Side-chain swaps in an antibody Fv against a heavy-metal-associated domain

The surface covered by this Fv took in a helix bearing basic side chains, the loop leading into it, and a neighbouring strand with valines and aspartates. It belongs to a heavy-metal-associated domain-containing protein from Pseudomonadota, and the sequence used may be just one domain of that protein.

Target: MQFRIEDMTCGGCVRRVTKAVQSVDPDAVVDADVAGRQVRVSSTAPEAQIVAALEGAGYPPSQGR

Starting Fv: VH: EVQLVQSGAEVKKPGASVKVSCKASGYTFTRYYYHWVRQAPGQGLEWIGYIFPFTGRATYARKFQGRVTMTADTSTSTVYMELSSLRSEDTAVYYCARNREIVDDGFYYWGQGTLVTVSS VL: DVQVTQSPSSLSASVGDRVTITCRSSQSLLDSDGINDLSWYLHKPGKAPQLLIYEASKRASGVPDRFSGSGSGTDFTLTISSLQPEDFATYYCQQDLYLPLTFGQGTKVEIK

Every structure and binding outcome here was predicted from a modelled interface, and none was measured. Binder residues carry HC (heavy chain) or LC (light chain), and numbering is sequential along each chain rather than by an antibody scheme. Each design was built on, and compared with, the best one so far, called the reference.

1. HC Y33G + LC D33S was flagged as sharply down in predicted affinity. HC Tyr33, in CDR-H1, had rested against target Val14 and hydrogen-bonded to target Asp31 and the Ala32 backbone. LC Asp33, in CDR-L1, had lain against target Arg16. After the swaps, the Fv could not be placed reliably on the target. Removing a whole aromatic side chain is a plausible cause, but the pair could not be separated, and both were dropped.

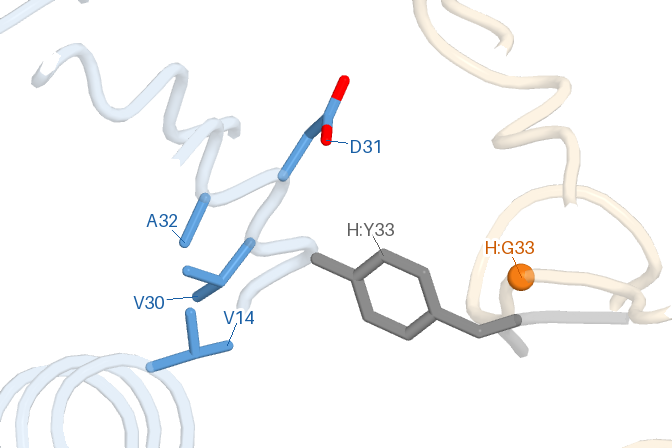
HC Y33G near target Val14, Asp31 and Ala32, with the old side chain gray, the new one orange and target residues blue. In every panel, a dashed line is a polar contact in that particular model; the text counts only contacts that most of the models share.

2. The model said HC F52W greatly weakened the interface. HC Phe52, in CDR-H2, had lain across target Val29, Val30 and Asp31, and with tryptophan no dependable binding arrangement emerged. A ring seated on a strand probably had little room to grow, so phenylalanine stayed.

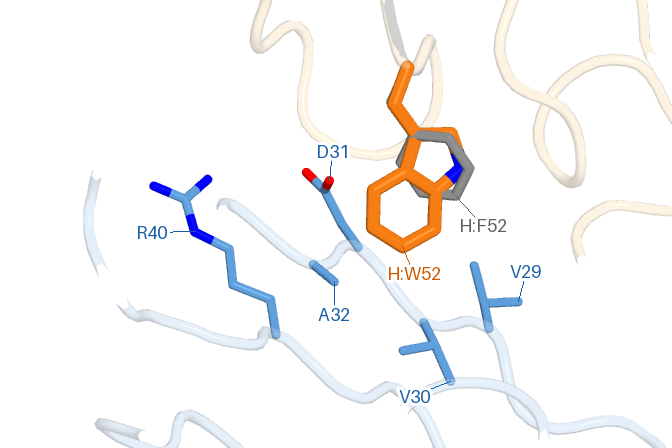
HC F52W laid onto the earlier design's pose, beside target Val29, Val30 and Asp31.

3. The predicted effect of LC L97I on binding, judged against the reference, was neutral. This CDR-L3 residue had made backbone-to-backbone hydrogen bonds with target Gly11 and Gly12, and isoleucine kept the one to Gly11. Elsewhere, LC Asp33 gained a salt bridge to target Arg16, while some packing on target Cys10 and Val14 disappeared. A main-chain contact may care little which isomer it carries. The swap was not kept.

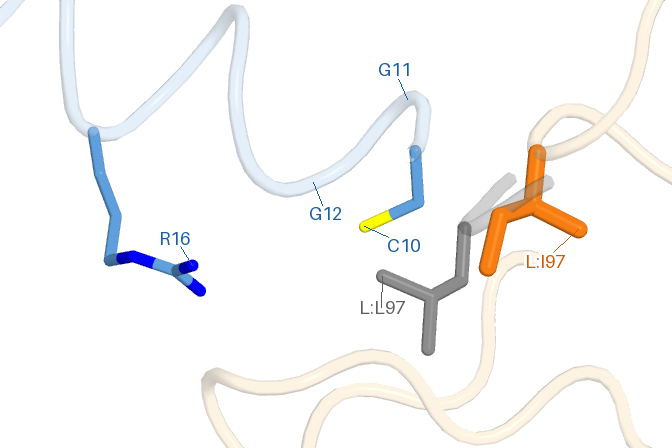
LC L97I with target Cys10, Gly11, Gly12 and Arg16.

4. The HC T55S + LC D31E change seemed to help predicted binding, and it became the reference. In CDR-H2, HC Ser55 kept the hydrogen bond to target Asp31 but shed threonine's packing against that residue and target Arg40. In CDR-L1, LC Glu31 still touched target Arg16 but gave up the salt bridge, while LC Asp33 and LC Asp37 each gained one to that arginine. Hydrogen bonds from HC Tyr33 to target Asp31 and from HC Arg57 to the target Ala32 backbone were lost. Better charge pairing around Arg16 may have outweighed the losses, though neither swap can take the credit alone.

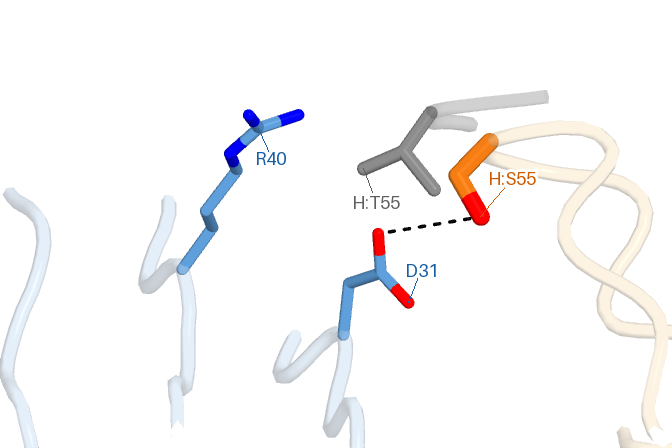
HC T55S with target Asp31 and Arg40.

5. Consider HC F54Y, which left predicted binding about where it was. The CDR-H2 ring stayed on target Val29, and its new hydroxyl reached target Ser42. An added hydrogen bond often only replaces one to water, which may be why it brought no clear gain. Phenylalanine was retained.

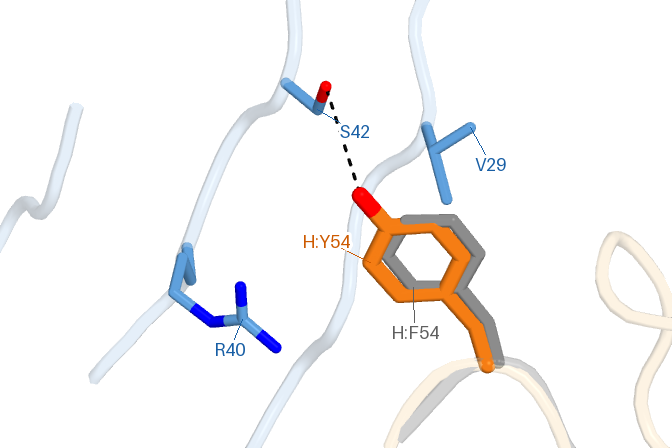
HC F54Y with target Val29, Arg40 and Ser42.

6. For HC R57Y + LC D33R, the computed affinity call was steeply down. HC Arg57, in CDR-H2, had formed salt bridges with target Asp31 and Asp33, whereas tyrosine found no lasting partner. LC Arg33 put a positive charge beside target Arg16, where aspartate had offered a salt bridge. The Fv sat differently, with the new arginine reaching target Gly58, Tyr59 and the Ala57 backbone. Both swaps spoiled a charge match, so either could have been responsible, and both were discarded.

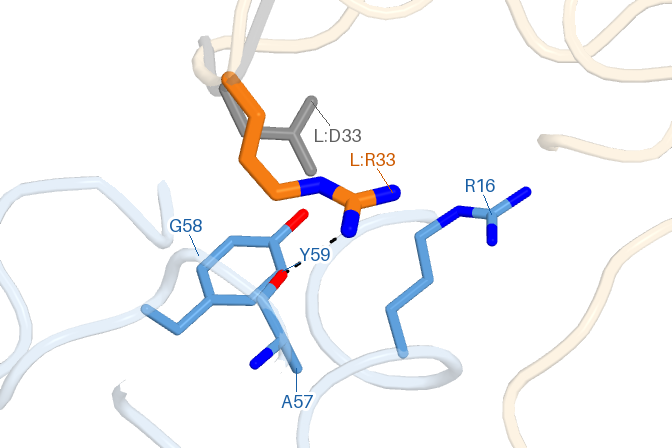
LC D33R with the old binder laid onto the new pose, showing target Arg16, Ala57, Gly58 and Tyr59.

7. According to the model, HC V103T strengthened the interface, and it was carried forward. Both residues at this CDR-H3 position leaned on target Thr18 and Lys19, so the contacts did not explain the gain. Threonine keeps valine's branched shape while trading a methyl for a hydroxyl, which might suit this polar stretch of helix.

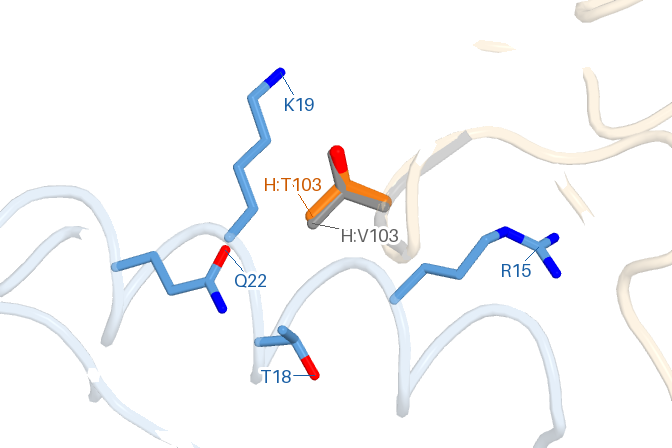
HC V103T with target Arg15, Thr18, Lys19 and Gln22.

8. Against the reference, the computed effect of LC L101Y was an improvement. Leucine at this CDR-L3 position had made no consistent contact with the target. Tyrosine reached target Gly11 and hydrogen-bonded to target Arg15. Glycine leaves the helix backbone exposed, so the longer side chain probably filled unused space while giving the arginine another partner. This design became the reference.

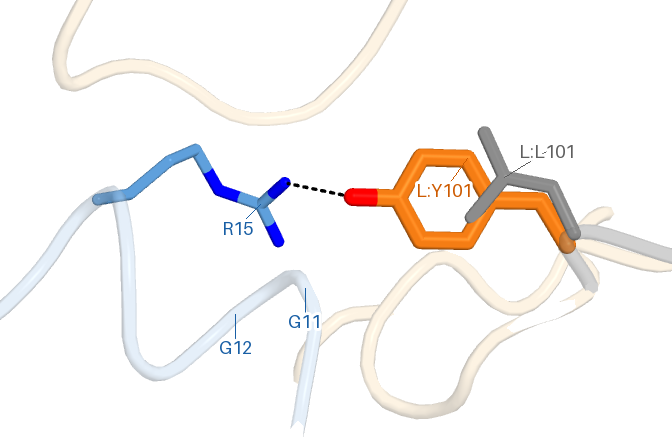
LC L101Y with target Gly11, Gly12 and Arg15.

9. The LC D37N change appeared to hurt modelled binding. LC Asp37, in CDR-L1, had made salt bridges with both target Arg15 and Arg16, and asparagine reduced these to hydrogen bonds. The LC Ile35 backbone also lost its bond to Arg16, although HC Asp105 gained a salt bridge to Arg15. Since the amide is nearly the same size as the acid, the missing charge was the likely cost. Aspartate stayed.

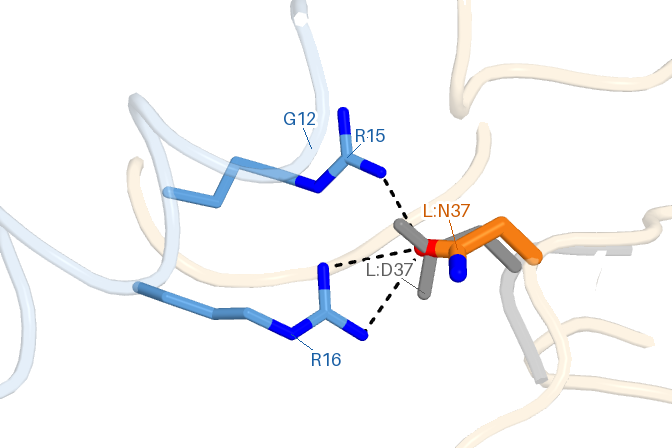
LC D37N with target Gly12, Arg15 and Arg16.

10. Take HC R31F, which made little difference to expected binding. In CDR-H1, phenylalanine preserved arginine's contact with target Val29 but lost its hydrogen bond to the target Asp27 backbone. That bond was perhaps worth little, or the ring made up for it. The reference was unchanged.

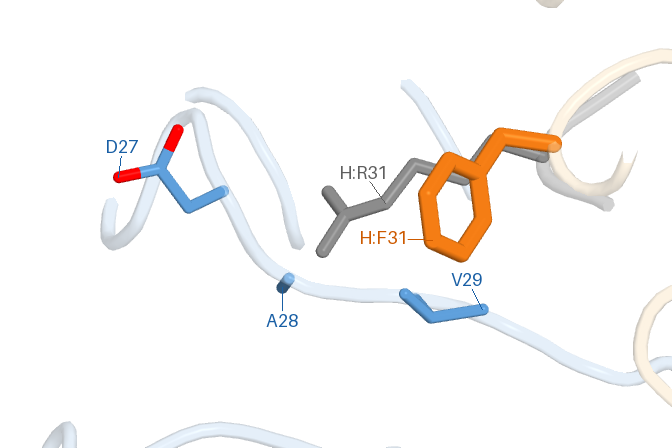
HC R31F with target Asp27, Ala28 and Val29.

11. LC D33E came back with predicted affinity down. Aspartate had nestled against target Arg16 in a salt bridge, while glutamate held no stable contact. LC Glu31 picked up a bridge to that arginine, but the backbone bond to it from LC Ile35 went. With the charge unchanged, the extra methylene presumably put the carboxylate out of position. The swap was dropped.

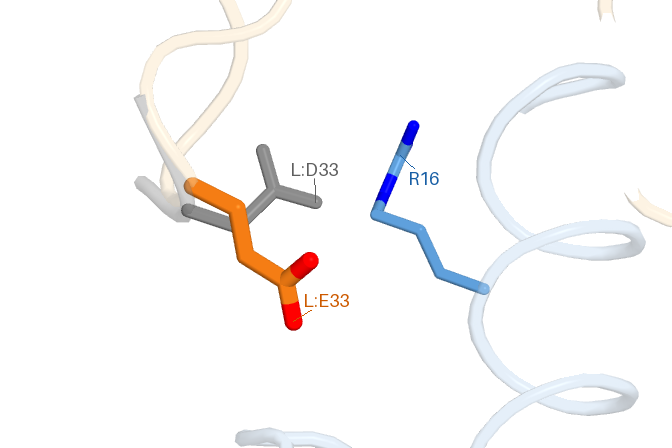
LC D33E with target Arg16.

12. The model indicated that LC D96T left the interface about as strong as before. In CDR-L3, LC Asp96 had held target Arg15 through a backbone hydrogen bond and a salt bridge. Threonine kept the backbone bond and replaced the bridge with a hydrogen bond. A neutral polar partner apparently sufficed here, unlike at LC position 37. The reference stood.

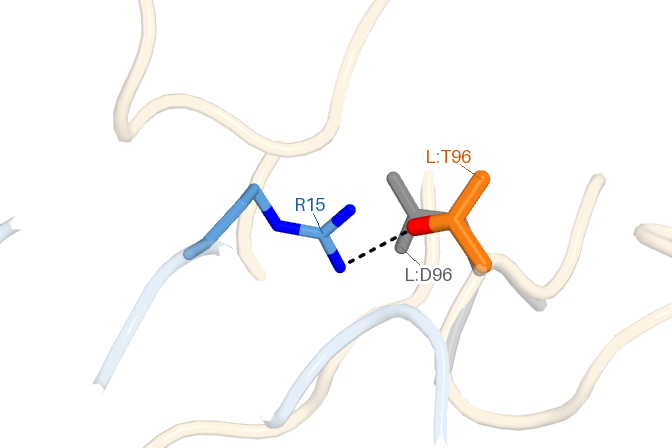
LC D96T with target Arg15.

13. The effect of HC D105I on computed binding was neutral. In the reference, this CDR-H3 aspartate had touched target Arg15 without a salt bridge, and isoleucine did likewise, with some contacts lost elsewhere. Its charge therefore seemed dispensable, but the swap was not adopted.

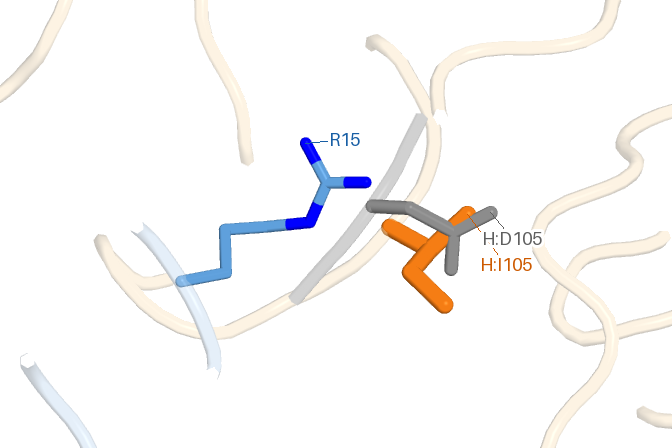
HC D105I with target Arg15.

14. The HC T103D change looked harmful to predicted binding. Aspartate stayed against target Lys19 without forming a salt bridge, and it lost threonine's contact with target Thr18. Valine had reached both too, suggesting that a branched shape fitted here and that an unpaired charge was costly. Threonine remained.

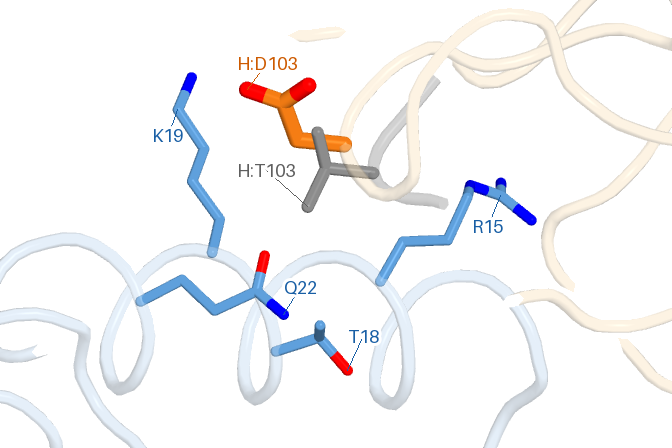
HC T103D with target Arg15, Thr18, Lys19 and Gln22.

15. Consider HC Y33F, which left modelled binding essentially alone. Either ring rested on target Val14. The hydrogen bonds that tyrosine made in the starting Fv were already absent from the reference, so its hydroxyl probably had little left to contribute. Tyrosine was kept.

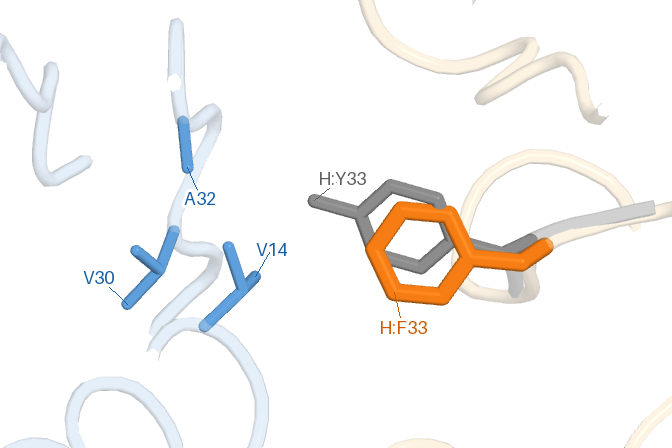
HC Y33F with target Val14, Val30 and Ala32.

The best Fv overall was design 8, carrying HC T55S + HC V103T + LC D31E + LC L101Y. It was predicted to bind far better than the start, with a confidently modelled interface.

Final Fv: VH: EVQLVQSGAEVKKPGASVKVSCKASGYTFTRYYYHWVRQAPGQGLEWIGYIFPFSGRATYARKFQGRVTMTADTSTSTVYMELSSLRSEDTAVYYCARNREITDDGFYYWGQGTLVTVSS VL: DVQVTQSPSSLSASVGDRVTITCRSSQSLLESDGINDLSWYLHKPGKAPQLLIYEASKRASGVPDRFSGSGSGTDFTLTISSLQPEDFATYYCQQDLYLPYTFGQGTKVEIK

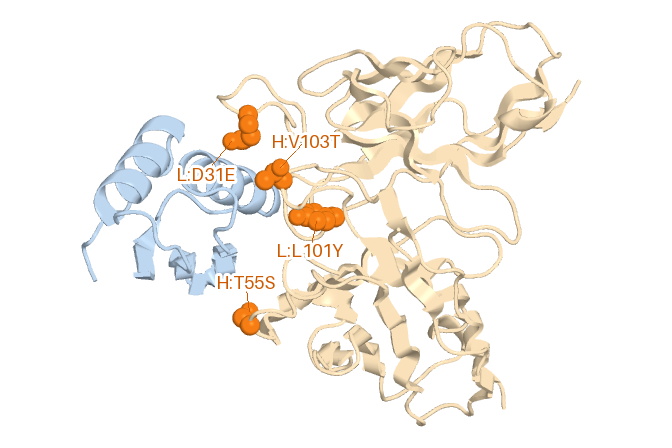
The final complex, with the target pale blue, the binder pale orange and the side chains that differ from the start as orange spheres.

On the target's helix, the predictions favor short acidic side chains facing Arg15 and Arg16. LC Asp37 appeared to need its charge, and LC Asp33 its exact length. They also favor tyrosine at LC 101, reaching target Gly11 and Arg15, and a small, branched, neutral residue at HC 103 against target Thr18 and Lys19, with threonine the best tried.

On the strand side, they favor phenylalanine at HC 52 and support keeping a ring at HC 33 and arginine at HC 57, though the last two were only removed in paired swaps. HC Ser55 and LC Glu31 were likewise favored only as a pair. HC 31, 54 and 105 and LC 96 and 97 each tolerated the alternative tried. The changes to avoid, by these predictions, are extra bulk at HC 52, an acid at HC 103, and neutralizing LC Asp37 or lengthening LC Asp33. A positive charge facing target Arg16 is probably also best avoided.